A binder for this site on the antibiotic biosynthesis monooxygenase of Oceanidesulfovibrio faced two kinds of surface: helical turns mixing charged and nonpolar side chains, and strands bearing valine and leucine. It had to cover the nonpolar groups without depriving the charges of partners or water. All structures here are models, and every reported effect on binding comes from calculation, not experiment.

Target sequence: MVMSDDAVIVLAMLTFKNGLPREVRDFLPELVAKTRAEAGCIRYVPHLPSENDSKLYFHEEWENATALEKHAASEHLKKFRELAAPHLVDGKSDVTLWRAIA

The starting design, a helical minibinder of 88 residues: DEDDELSEEELEKLWAQMDLNDKFEILMVLLQAAARTKNLEKKIALLKRAIFSLKYIRKNYSDETIREIAEELLEMVEEELEEAEEQQ

Predicted structure:
Amino acid sequence: MVMSDDAVIVLAMLTFKNGLPREVRDFLPELVAKTRAEAGCIRYVPHLPSENDSKLYFHEEWENATALEKHAASEHLKKFRELAAPHLVDGKSDVTLWRAIA
Amino acid sequence: DEDDELSEEELEKLWAQMDLNDKFEILMVLLQAAARTKNLEKKIALLKRAIFSLKYIRKNYSDETIREIAEELLEMVEEELEEAEEQQ
Repeated sequence: MVMSDDAVIVLAMLTFKNGLPREVRDFLPELVAKTRAEAGCIRYVPHLPSENDSKLYFHEEWENATALEKHAASEHLKKFRELAAPHLVDGKSDVTLWRAIA
Repeated sequence: DEDDELSEEELEKLWAQMDLNDKFEILMVLLQAAARTKNLEKKIALLKRAIFSLKYIRKNYSDETIREIAEELLEMVEEELEEAEEQQ
């Protein structure tokens, strides 16, 4: 797939107080399916560390900033945040922009 | 590839559904994308979108710290937009 100059790469990490909550884990398939169906979603992959479930890491790619903006306002992301918020370590939602170097 | 232009009405509806942390995250994404792009026309469009976002935050939040942050960023981004437009 050829990435446009407008492409937005997002790396987002959430840290949980007591590991990944069951309600969050159970919702992830719906979050992923609905997110990948959004116009402009190129990649949306949640990861866990190989040996624990204390963090949830999203690798995201969007065609442009508008696509990401629509995602940020989506019902499925809002539901995910509502489920996750009580379990997050304060100040541990890190979202950063990236670019490919190769 | 559809360049999905959103009206001001559509943008306000999207932004009303986002919490404050989401709003600042999107704003930072817009600003970093504007800084990264070598396409001047796209840079100008992204800066204009960031300005809309900052004005929305300034208008819709009464917390003085939030308003001061939005105002400081707005001044910076407006200057950057002027510079970019002068290069056209």

Each variant was made from, and compared with, the best design so far, called the reference. Mutations always refer to the binder.

W15R+D22A+Q32T was predicted to weaken binding. In the starting design, W15 in helix 1 hydrogen-bonded to target E69, while in helix 2, D22 formed a salt bridge with target R81 and Q32 lay against target L97. The variant could not be placed reliably. Alanine cannot form a salt bridge, a plausible cost, though any of the mutations could have contributed.

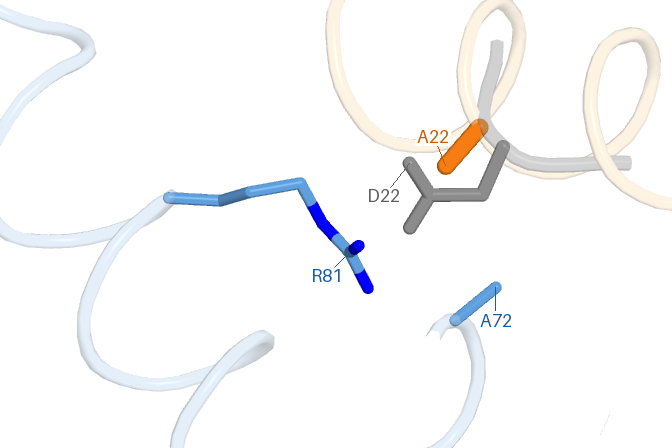
D22A near target A72 and R81, with the old side chain gray, the new one orange and target residues blue. These views use one predicted model apiece and draw its polar contacts as dashes; the description keeps to bonds found in a majority of the models.

L30R+E80K was expected to be a much stronger binder and became the reference. In helix 2, L30 had only rested on target A65. Arginine kept that contact and added a hydrogen bond to target T66 and a salt bridge to E69. Elsewhere, binder D19 paired with target R81. Position 80, in helix 4, had no persistent contact before or after, so arginine's reach to polar neighbors was the likelier explanation.

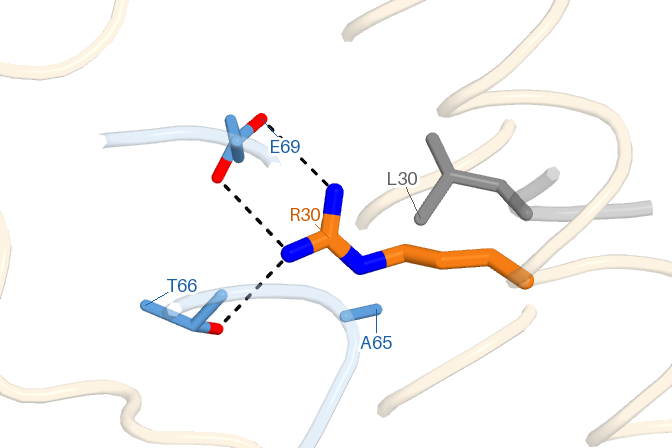
L30R with target A65, T66 and E69.

M28F+Q32H ranked lower. Both helix 2 positions had grazed target L97 in the reference. Phenylalanine came no closer, while histidine settled against that leucine. Binder I26 gained target A72, and binder E25 lost target L97. These small exchanges did not explain the decline.

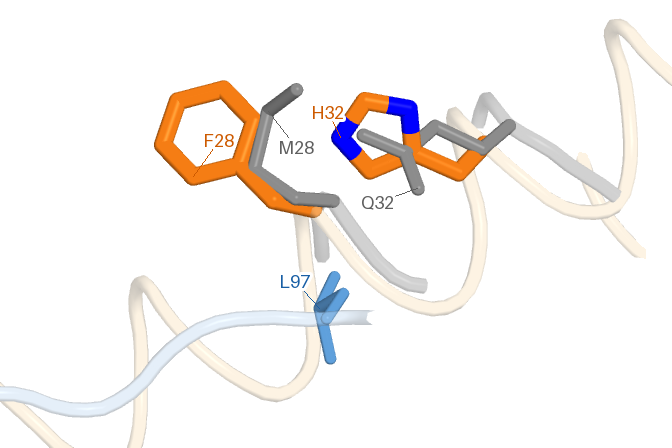
Q32H and M28F beside target L97.

D3F+L11K+R30F was predicted to bind much more weakly. Position 3, in the N-terminal loop, moved from target T66 to E69, and position 11 in helix 1 lost its faint contact with E69. F30 covered target A65 and E69 but gave up arginine's hydrogen bond and salt bridge. With three changes at once, the loss could not be assigned to that ring.

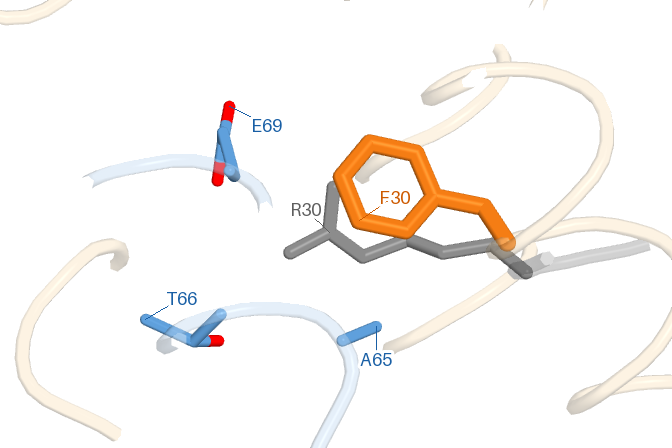
R30F with target A65, T66 and E69.

L14V+D19W ranked far lower, and its model had no dependable binding mode. L14 in helix 1 had lain across target K70 and A73, and D19, in the following loop, had paired with target R81. Valine has less reach than leucine and tryptophan has no charge, so both interactions may have suffered.

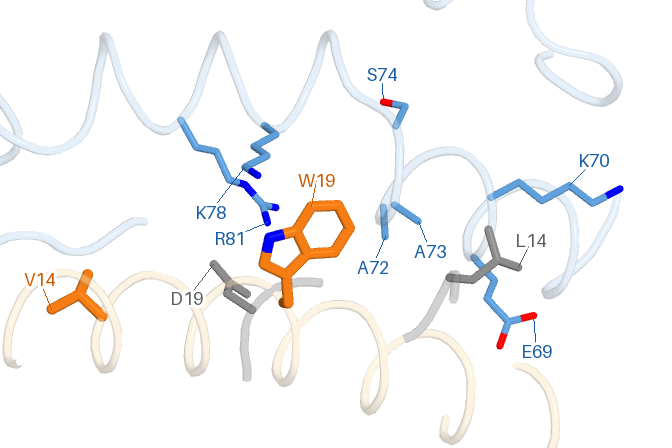
D19W and L14V, laid onto the reference pose, with target E69, K70, A72, A73, S74, K78 and R81.

D1N+I26K was also expected to be a much weaker binder. D1 had no lasting contact in the reference, whereas I26 in helix 2 sat against target L68 and E69. No reliable complex emerged. The likelier cause was lysine, whose charge would be costly to bury beside a leucine, even with a glutamate nearby.

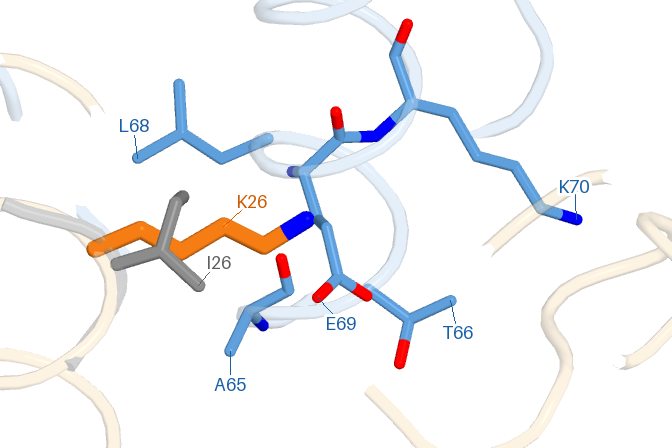
I26K, laid onto the reference pose, with target A65, T66, L68, E69 and K70.

E2A+E25F+R30Y was predicted to strengthen binding, and all three mutations were carried forward. Position 2 lost only a glancing contact with target T66. In helix 2, E25 had touched target L97 alone, but phenylalanine spread across V10, V95 and L97, a nonpolar patch on the strands that suits a ring better than a carboxylate. Y30 lay on target A65 and E69 and hydrogen-bonded to T66 and E69. The wider nonpolar coverage probably outweighed the salt bridges lost at binder positions 19 and 30.

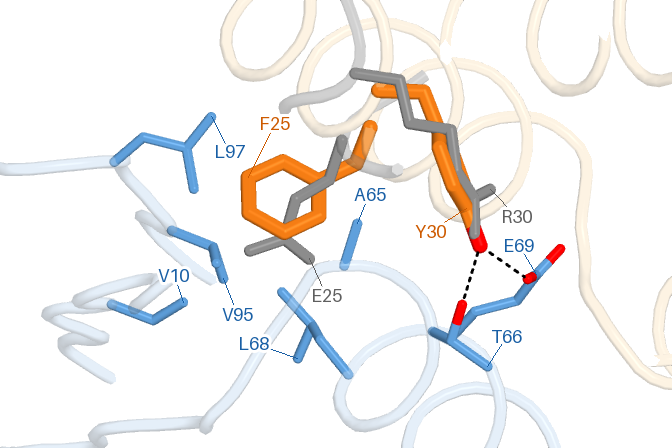
E25F and R30Y with target V10, A65, T66, L68, E69, V95 and L97.

With D22W+I26S, the design ranked far lower. Tryptophan traded the salt bridge to target R81 for contact with A72, L77 and V95, while binder D19 took over the pairing with R81. Serine barely reached target E69, where isoleucine had covered L68, E69 and A72. The added bulk at position 22 apparently could not compensate for lost packing at 26.

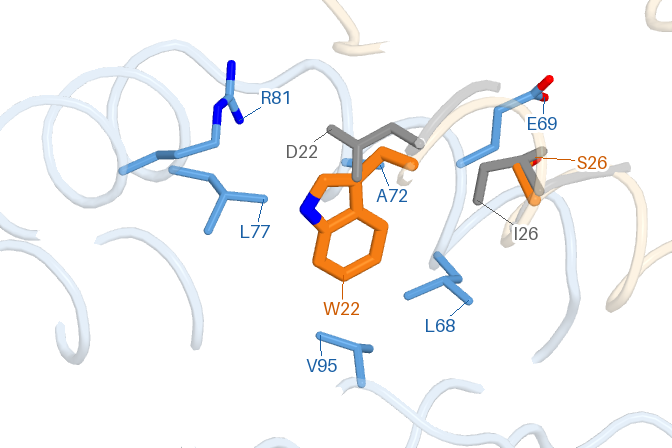
D22W and I26S with target L68, E69, A72, L77, R81 and V95.

L6Q+V29N was predicted to bind more weakly. The loop residue at position 6 lost its contact with target K70. V29 in helix 2 had nestled among target V8, A65, L68 and L97, linking strands and helix. Asparagine kept the helical contacts and hydrogen-bonded to the backbone of target A65, but lost both strand residues. One hydrogen bond seemed a poor exchange in such nonpolar surroundings.

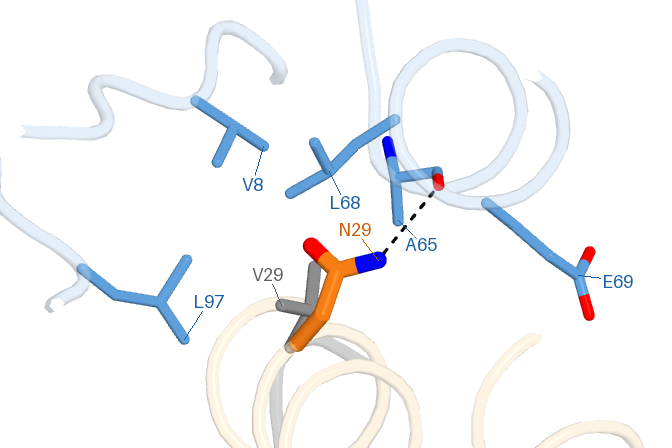
V29N with target V8, A65, L68, E69 and L97.

R36I+K42A was predicted to weaken binding sharply. At position 36 in helix 2, a marginal contact with target R99 became an equally marginal one with target D5. The clearer change lay in helix 3, where alanine erased the salt bridge from K42 to target D6. That pair may have secured this edge of the interface, although both mutations also removed positive charge.

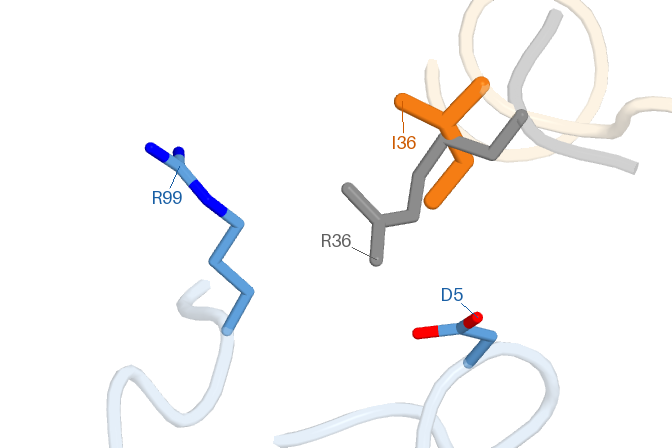
R36I with target D5 and R99.

L11D+Y30I ranked below the reference. Aspartate replaced a leucine that had just brushed target E69, bringing two negative charges together. Isoleucine only skimmed target A65 and E69, without tyrosine's packing or hydrogen bonds. Repulsion and poorer coverage could each have mattered, despite new contacts from binder D4 to target N64 and T66.

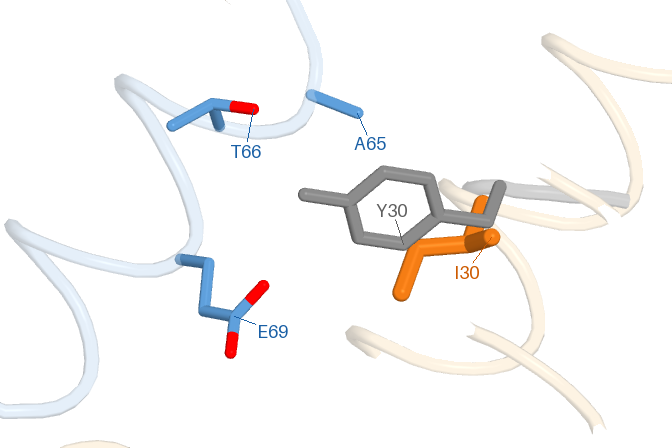
Y30I with target A65, T66 and E69.

L14M+I26W was expected to be a weaker binder. Methionine touched target A72 and A73, where leucine had touched E69, K70 and A73. Tryptophan kept all of isoleucine's partners, but the binder shifted on the target. Binder W15 lost its hydrogen bond to target E69, and binder M18 left both alanines, suggesting that the larger ring fitted only by displacing its neighbors.

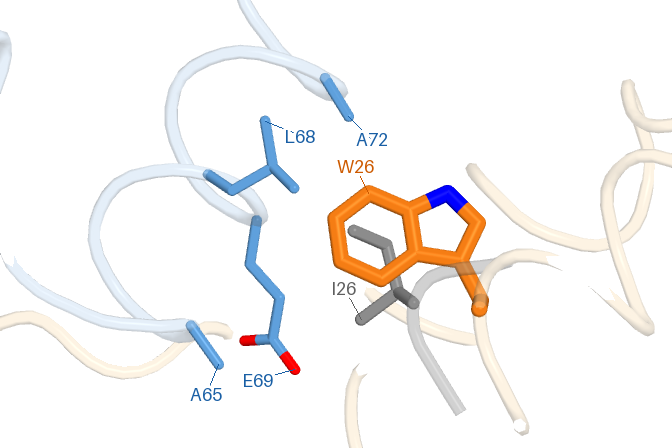
I26W with target A65, L68, E69 and A72.

I26H+Q32I+R36W was predicted to bind far more weakly. Histidine still met target L68, E69 and A72, I32 drew back from target L97, and W36 leaned on target R99. Binder M18 again lost target A72 and A73, and binder F25 lost target V10. A polar ring at position 26 may have unsettled the surrounding packing, though its effect was not isolated.

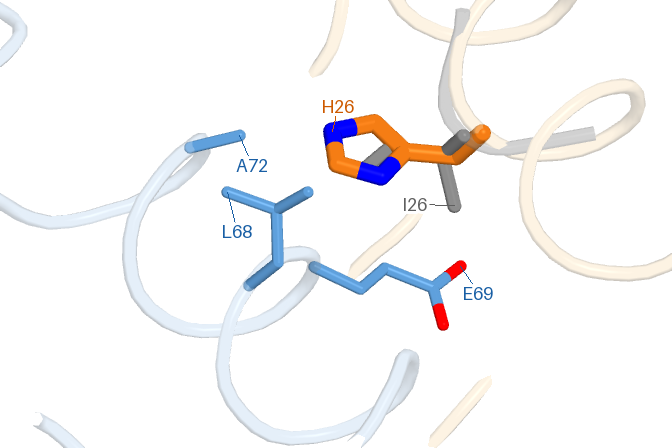
I26H with target L68, E69 and A72.

L11R+L14Y left predicted binding about the same and was not kept. Arginine turned a faint contact with target E69 into a salt bridge, while Y14 retained target K70 and A73 but not E69. Meanwhile binder R49 lost its own salt bridge to that glutamate, and binder Y30 its hydrogen bond to target T66. The new ion pair appeared merely to replace an old one.

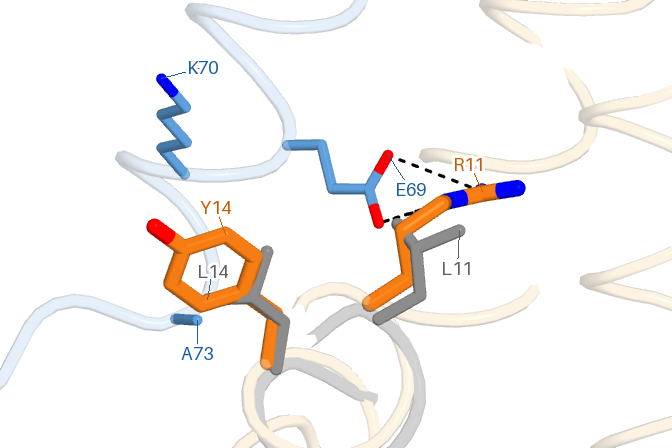
L14Y and L11R with target E69, K70 and A73.

M18H+Y30R ranked lower. In the loop between helices 1 and 2, histidine kept methionine's contacts with target A72 and A73 and added a hydrogen bond to the E69 backbone. R30 restored the salt bridge to target E69 but lacked tyrosine's packing on it. Binder W15 lost its hydrogen bond, and binder L14 and I26 lost target A73 and L68, respectively. The polar gains seemed not to repay these losses.

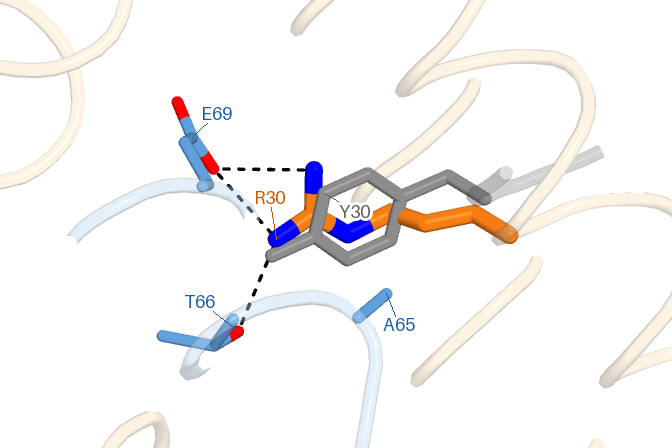
Y30R with target A65, T66 and E69.

For M18F+D22N, much weaker binding was predicted. Asparagine lost the salt bridge to target R81 and only brushed A72. The binder changed position, with F18 against target R81, A85 and G91, away from the alanines that methionine had covered. Either the bulkier ring or the missing charge could have prompted the move.

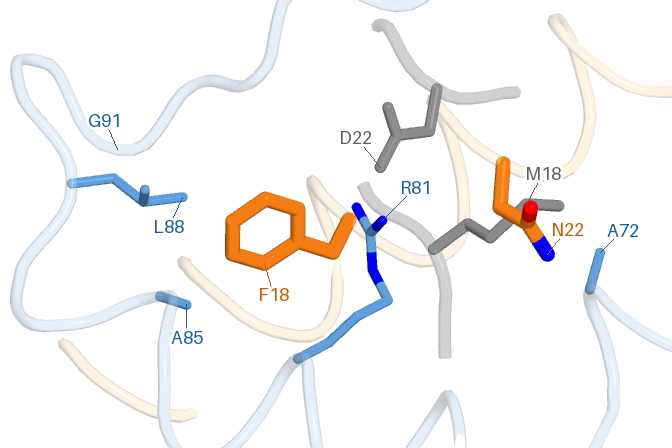
M18F and D22N, with the old binder laid onto the new pose, among target A72, R81, A85, L88 and G91.

Y30F+Q32N was predicted to bind more tightly and became the reference. Phenylalanine kept tyrosine's packing on target A65 and E69 without its hydrogen bonds, and the shorter amide at position 32 still touched target L97. No added contact explained the gain. The hydroxyl was evidently dispensable here, perhaps because its bonds barely repaid the cost of shedding water. The result also cast doubt on F30 as the cause of the decline in D3F+L11K+R30F.

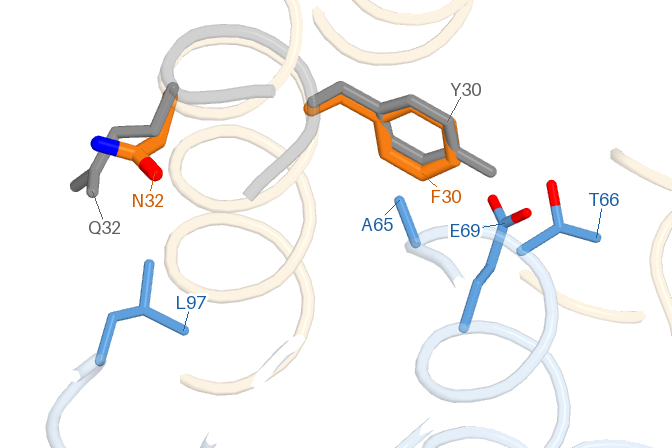
Y30F and Q32N with target A65, T66, E69 and L97.

D1S+M18F ranked about level with the reference and was not adopted. Serine removed a negative charge near target E63 and grazed target A39. This time F18 stayed on target A72 and A73 and also reached E69, although binder I26 lost target L68 and A72. The ring's tolerance here suggested that D22N, alone or in combination, had driven the earlier displacement.

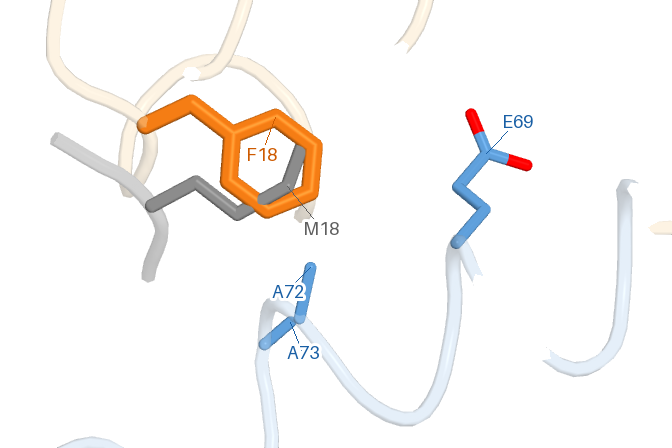
M18F with target E69, A72 and A73.

The best design overall was therefore the Y30F+Q32N variant, which differed from the start by E2A+E25F+L30F+Q32N+E80K. It ranked far above the starting design, and its interface was modelled with confidence.

Its sequence: DADDELSEEELEKLWAQMDLNDKFFILMVFLNAAARTKNLEKKIALLKRAIFSLKYIRKNYSDETIREIAEELLEMVEEKLEEAEEQQ

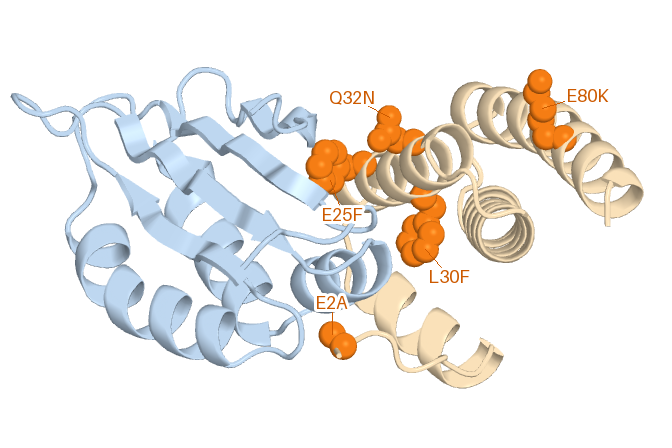
The whole final complex, target pale blue and binder pale orange, with side chains that differ from the start as orange spheres.

The predictions favored a nonpolar face on binder helix 2: phenylalanine at 25 over target V10, V95 and L97, isoleucine at 26 against target L68 and A72, valine at 29 between the target's strands and helix, and an aromatic ring at 30 over target A65 and E69. Binder positions 14 and 18 covered the region around target A73 and appeared to tolerate rings, while asparagine sufficed at 32. Around this core, the favored design kept a hydrogen bond from W15 to target E69 and salt bridges from D22 to target R81, K42 to target D6 and R49 to target E69.

Since mutations were never tested singly, the cautions remained inferences. The predictions argued against polar or oversized side chains at binder position 26, a polar one at 29, an acid at 11 beside target E69, and removing the charges at 22 or 42.